The target was an Lrp/AsnC family transcriptional regulator.

Target sequence: MLNIYYRGYILIRLKAIGTEWKVVEKLTNLKSTEPDEDWKITYATPIYGGWDVIVECSFSKLRDIDKIVTYCRVDKDLSQWIEETTTLMGSKNDYPR

Starting minibinder sequence: RSNTTYVDEPRAAAMLLRAFLEDSGDPSVEAIIDRFLRRHAEGEIPVYEFLYRGEPHTIILLN

Computed backbone of the complex, before any changes:
């Protein structure tokens, strides 16, 4: 197997209602700036009830999802909007990119 | 904090089910998703109830 891709999901709880689409837009536009990194956001959308946004990610190294979670914590806008995140991981290593 | 999640799009429902079921190692993930989405396509509001790490969760796909 020459290419390994994992799939991960980030559930996001916001501090207040009303910023769901701002969070989705900012995360959907998130890109790696390193030429040797191979991760991206594949989908993000508002949801309702116990969580406010779900994010799907593709990444070639298991640690790459930590970079996305860290961005949520440290970005000046996202850190003001996001109360909590929970990460869930797909069970395969051969997902499409 | 609620463990009930509503979605209004089939893709979001599939993603939520996959997230929880694959993280839990459920071997029936794709069959569960397929049945859930088929019921919705037939005009139902499907509800999936499950235990995740010992807590009850509910996913509901609205019309």
């Amino acid at each position: 197997m020459l290419n390994i891709y994992y799939r991960g999901y980030i559930l996001i709880r916001l501090k207040a209602i009303g910023t769901e689409w701002k969070v989705v837009e900012k995360l959907t536009n998130l890109k790696s700036t390193e030429p040797d990194e191979d991760w991206k956001i594949t989908y993000a959308t508002p949801i309702y009830g116990g969580w406010d946004v779900i994010v799907e990610c593709s990444f070639s190294k298991l640690r790459d999802i930590d970079k996305i979670v860290t961005y949520c914590r440290v970005d000046k806008d996202l850190s003001q909007w996001i109360e909590e995140t929970t990460t869930l991981m797909g069970s395969k290593n051969d997902y499409p990119r | 904090r609620s463990n009930t999640t509503y979605v209004d799009e089939p893709r979001a429902a599939a993603m939520l089910l996959r997230a929880f079921l694959e993280d839990s190692g459920d071997p029936s993930v794709e069959a569960i998703i397929d049945r859930f989405l088929r019921r919705h396509a037939e005009g139902e509001i499907p509800v999936y109830e499950f235990l995740y790490r010992g807590e009850p969760h509910t996913i509901i796909l609205l019309n």

All structures and binding outcomes described here were predicted by computation, and none was measured.

## Round 1: F20M

Phe20, in the binder's first helix, rested against Leu11 and Leu88 of the target. Changing it to methionine lowered predicted affinity. Met20 only grazed Leu88, and although binder Arg11 gained a salt bridge to target Glu56, binder Tyr6, Glu22 and Asp23 all lost contacts. The aromatic ring probably covered the leucines better than a flexible chain could.

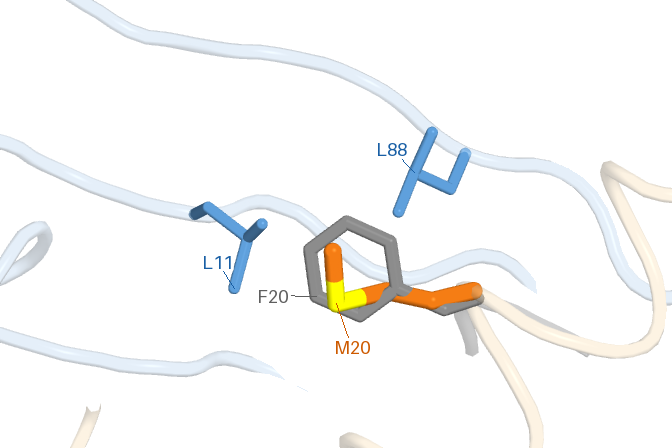
F20M, with the old side chain in gray, the new one in orange, and target Leu11 and Leu88 in blue. Here and below, any dashes link polar atoms that lie close in one sampled model; some don't hold up in repeat predictions, and the text doesn't count them.

## Round 2: E22R

On the same helix, Glu22 lay against target Gly90 and hydrogen-bonded to target Tyr95. Arginine was predicted to be neutral and was not kept. It retained the hydrogen bond, packed against Tyr95 and formed a salt bridge with target Asp94, while binder Asp23 lost its packing on target Leu88. These effects may have cancelled.

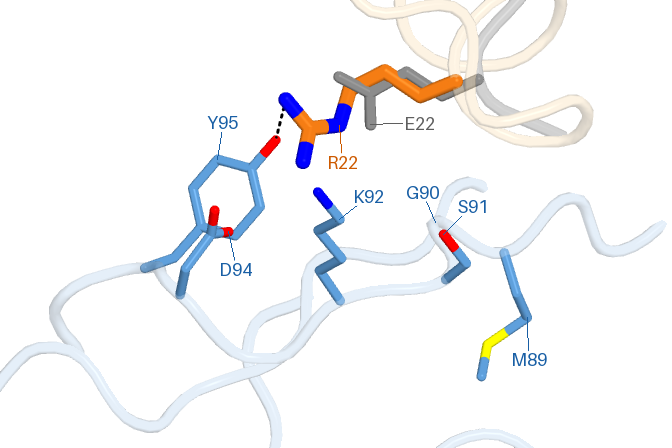
E22R beside target Met89, Gly90, Ser91, Lys92, Asp94 and Tyr95.

## Round 3: T4L

Thr4, in the binder's first strand, shared a backbone hydrogen bond with target Gly50. The calculation disfavored leucine here. The bond survived, but the larger side chain found no partner, and binder Glu22 lost contact with target Gly90. Threonine's preference for strand conformations may have mattered.

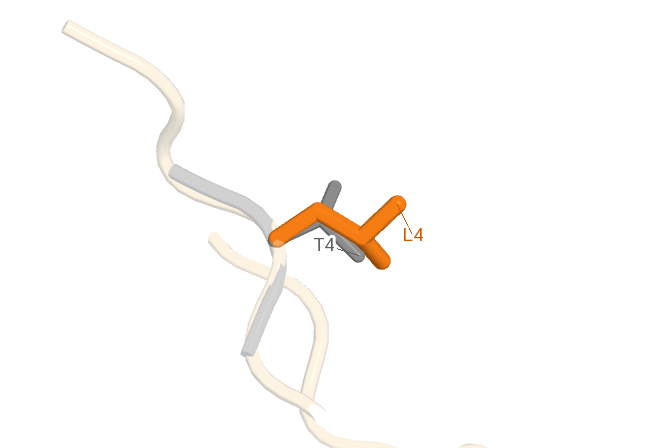
T4L, with no target residue near enough to be drawn.

## Round 4: Y6V

Binder Tyr6 met target Tyr48 through both a backbone hydrogen bond and packing. The change to valine brought a predicted loss. Only the backbone bond remained, which suggests that the ring supplied useful contact beyond the strand pairing.

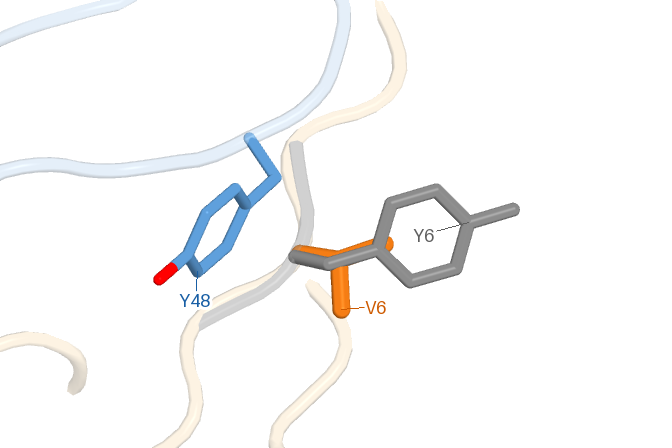
Y6V next to target Tyr48.

## Round 5: R11V

Arg11, early in the binder's first helix, leaned on target Tyr43. Valine was predicted to be harmless but offered no advantage, so the starting design remained the running best. Val11 still reached Tyr43, binder Arg1 gained a hydrogen bond to the backbone of target Leu14, and binder Glu22 packed against target Tyr95. A positive charge at position 11 thus appeared dispensable in this design.

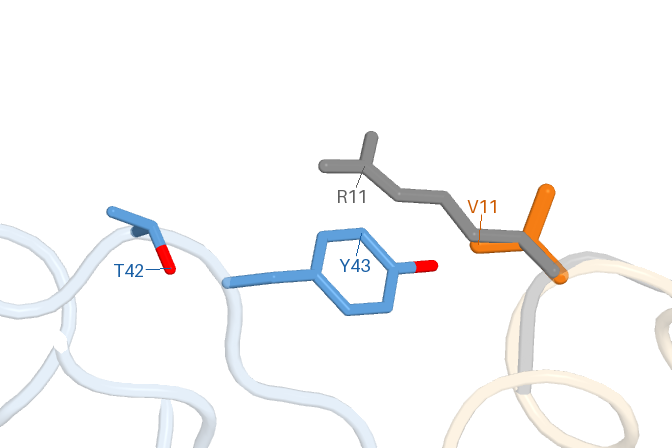
R11V with target Thr42 and Tyr43.

## Round 6: A19M

Ala19 pointed from the binder's helix toward target Tyr9 and Leu88, touching both. With methionine, predicted affinity was far lower. No reliable binding arrangement emerged, so new contacts could not be assigned. The longer side chain probably did not fit where the helix approached the target's sheet.

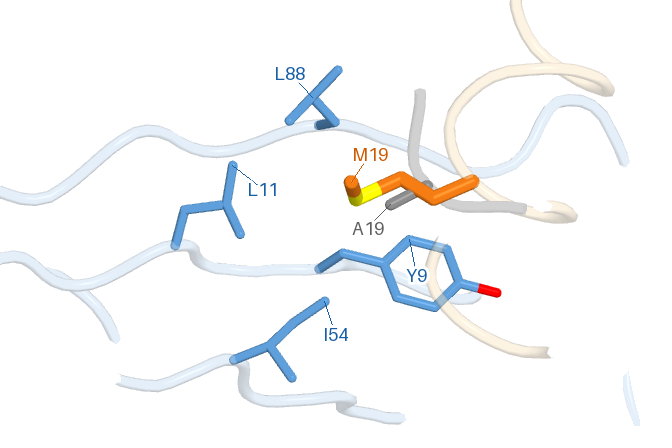
A19M among target Tyr9, Leu11, Ile54 and Leu88.

## Round 7: M15E

One helical turn earlier, binder Met15 lay across target Tyr9, Tyr43, Ile54 and Glu56. Glutamate was predicted to be strongly deleterious, and the binder could not be placed with confidence. Burying a negative charge in a largely hydrophobic patch, next to the acidic Glu56, was the likely cost.

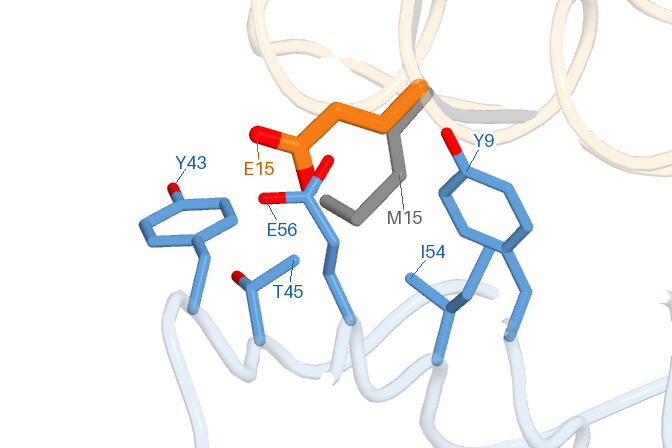
M15E laid onto the earlier design's pose, with target Tyr9, Tyr43, Thr45, Ile54 and Glu56.

## Round 8: R1Q

The binder's N-terminal Arg1 packed against target Arg13, bringing like charges close together. Replacing it with glutamine was predicted to be harmful. Gln1 hardly reached Arg13, so the lost packing may have outweighed any relief from repulsion.

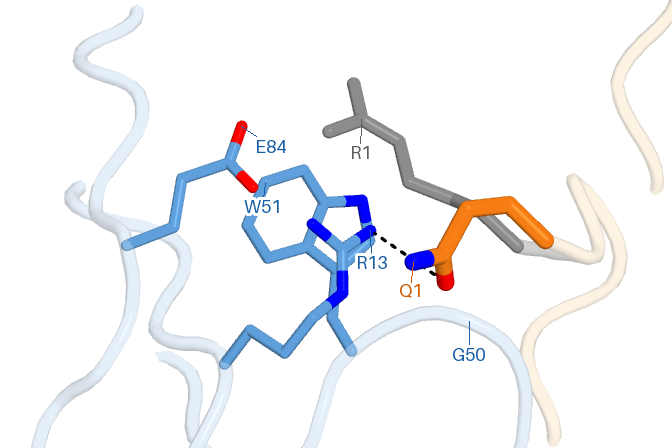
R1Q near target Arg13, Gly50, Trp51 and Glu84.

## Round 9: T5F

Thr5, in the binder's first strand, sat against target Ile47. Phenylalanine gave lower predicted affinity. The ring kept that contact and also reached target Trp51, but binder Glu22 parted from target Gly90, and binder Asp23 lost a hydrogen bond to the backbone of target Met89. Added bulk on the strand may have disturbed the seating of the helix.

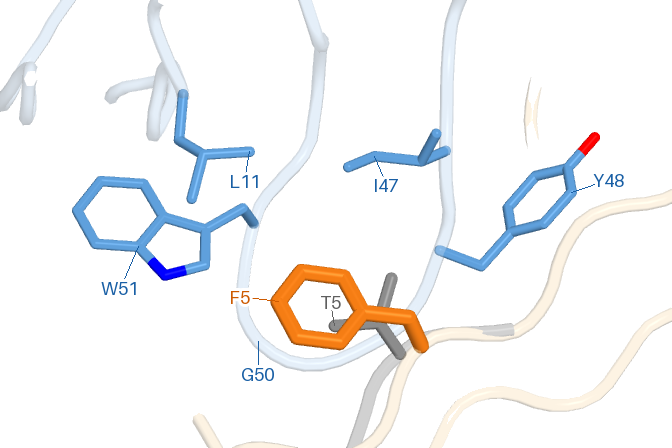
T5F with target Leu11, Ile47, Tyr48, Gly50 and Trp51.

## Round 10: A19I

Isoleucine replaced binder Ala19, whose methyl group contacted target Tyr9 and Leu88. The result was a large predicted loss, with no dependable model of the complex. A branched side chain was presumably too bulky for this space, and isoleucine also suits a helix less well than alanine.

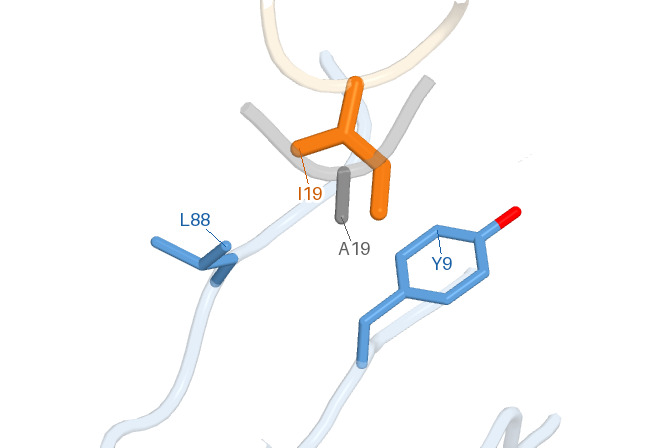
A19I facing target Tyr9 and Leu88.

## Round 11: V7W

Val7, on the binder's first strand, was in contact with target Ile47. Tryptophan was heavily disfavored by the calculation, and the binder's position became uncertain. The large indole may have been impossible to accommodate while the strand stayed paired with the target.

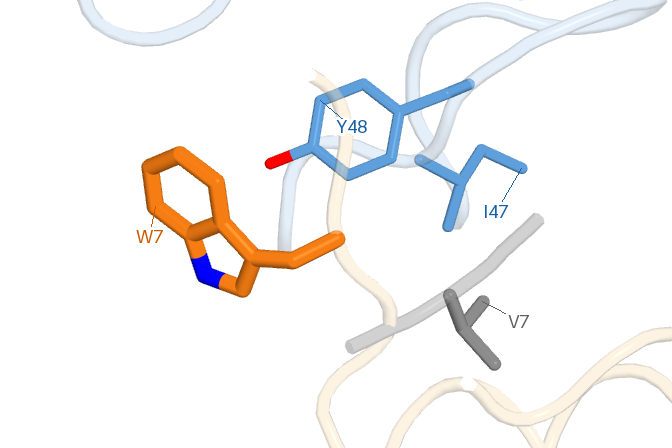
V7W superimposed on the earlier design's pose, beside target Ile47 and Tyr48.

## Round 12: A19Y

This change put tyrosine where binder Ala19 met target Tyr9 and Leu88. Predicted affinity fell, though less steeply than with methionine or isoleucine. Again no trustworthy arrangement was found, leaving the milder penalty unexplained. Together, the three substitutions suggested a site with room for only a small residue.

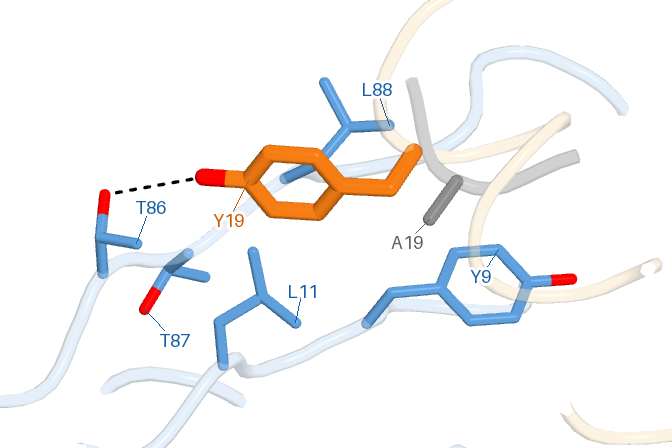
A19Y amid target Tyr9, Leu11, Thr86, Thr87 and Leu88.

## Round 13: Y52L

Tyr52 extended from the binder's second strand to target Leu88. Leucine was predicted to be deleterious. It made no consistent contact with the target, and binder Glu22 and Asp23 lost the same interactions as with T5F. Tyrosine's longer reach may have helped support this end of the interface.

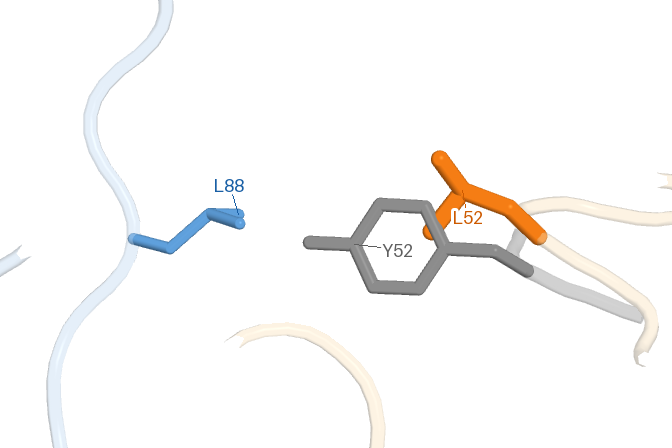
Y52L near target Leu88.

## Round 14: D23Q

Asp23, toward the end of the binder's first helix, packed against target Leu88 and hydrogen-bonded to the backbone of target Met89 through both its backbone and its side chain. Glutamine produced a large predicted gain, and this variant became the running best.

Gln23 itself only brushed target Leu88, Met89 and Ser91. Elsewhere, binder Phe20 gained packing on target Trp51, binder Arg1 bonded to the backbone of target Leu14, and binder Glu22 exchanged its contact with target Gly90 for a backbone hydrogen bond to Ser91. Removing a charge beside Leu88, together with glutamine's greater helix propensity, may have let the helix settle more favorably.

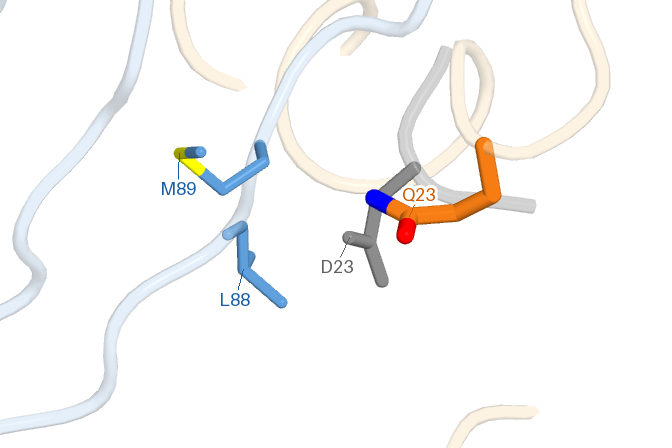
D23Q alongside target Leu88 and Met89.

## Round 15: R11M

In the design carrying D23Q, methionine replaced binder Arg11, which lay against target Tyr43. Predicted affinity dropped sharply, and arginine was retained. Met11 still touched Tyr43, but binder Glu9 lost its hydrogen bond to that residue. Packing was also lost between binder Tyr6 and target Tyr48, and between binder Ala19 and target Leu88. Because valine had been tolerated, albeit before D23Q, loss of charge alone was an unconvincing explanation; a wider shift of the interface seemed more likely.

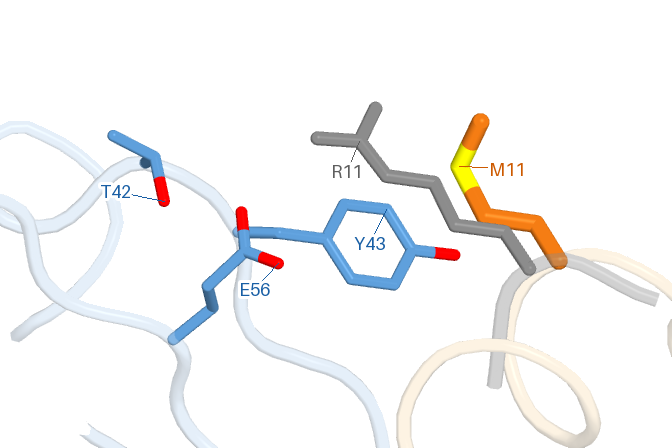
R11M with target Thr42, Tyr43 and Glu56.

## Round 16: V7T

Binder Val7, which had packed against target Ile47, was changed to threonine in the D23Q design. This was predicted to be beneficial and was carried forward. Thr7 made only light contact with target Ile47 and Tyr48, while binder Glu9 gained a hydrogen bond to target Thr45. Unlike tryptophan, threonine preserved valine's size and branching, and it may have allowed the adjoining loop to sit better.

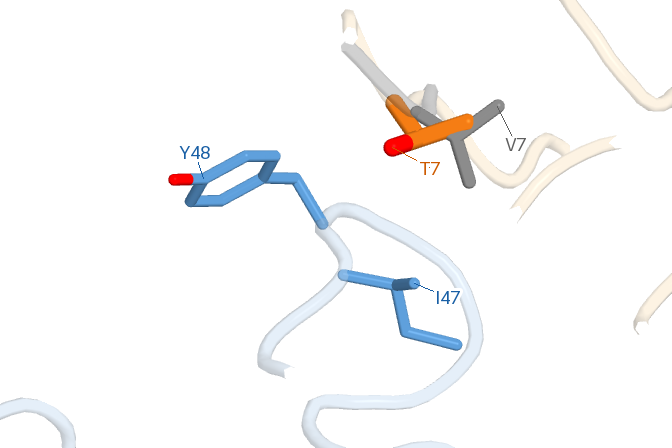
V7T next to target Ile47 and Tyr48.

## The resulting design and the target's preferences

The best design overall was V7T+D23Q, with far higher predicted affinity than the start and a confidently modelled interface.

Final sequence: RSNTTYTDEPRAAAMLLRAFLEQSGDPSVEAIIDRFLRRHAEGEIPVYEFLYRGEPHTIILLN

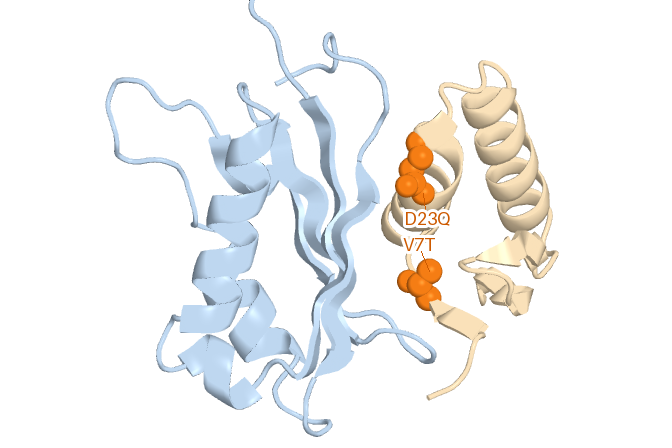
The final complex, with the target in pale blue, the binder in pale orange and the side chains changed by V7T+D23Q as orange spheres.

The predictions favored a binder that paired a strand with target Tyr48 and Gly50 and laid a helix across the target's hydrophobic sheet. On the helix, they preferred nonpolar methionine at 15, small alanine at 19 and aromatic phenylalanine at 20; Leu16, never varied, also packed against target Ile47 and Ile54. Neutral glutamine was much preferred to aspartate at 23, while position 22 accepted a long side chain of either charge. On the strand, the calculation favored compact threonines at 4, 5 and 7 and an aromatic ring at 6. Binder Arg1 and Tyr52 were preferred to their shorter replacements, and in the final model binder Arg1 and Arg11 formed salt bridges with target Asp52 and Glu56, respectively.

The changes most strongly disfavored, and so the first to avoid, were added bulk at binder positions 7 and 19, a negative charge at 15, and methionine at 11.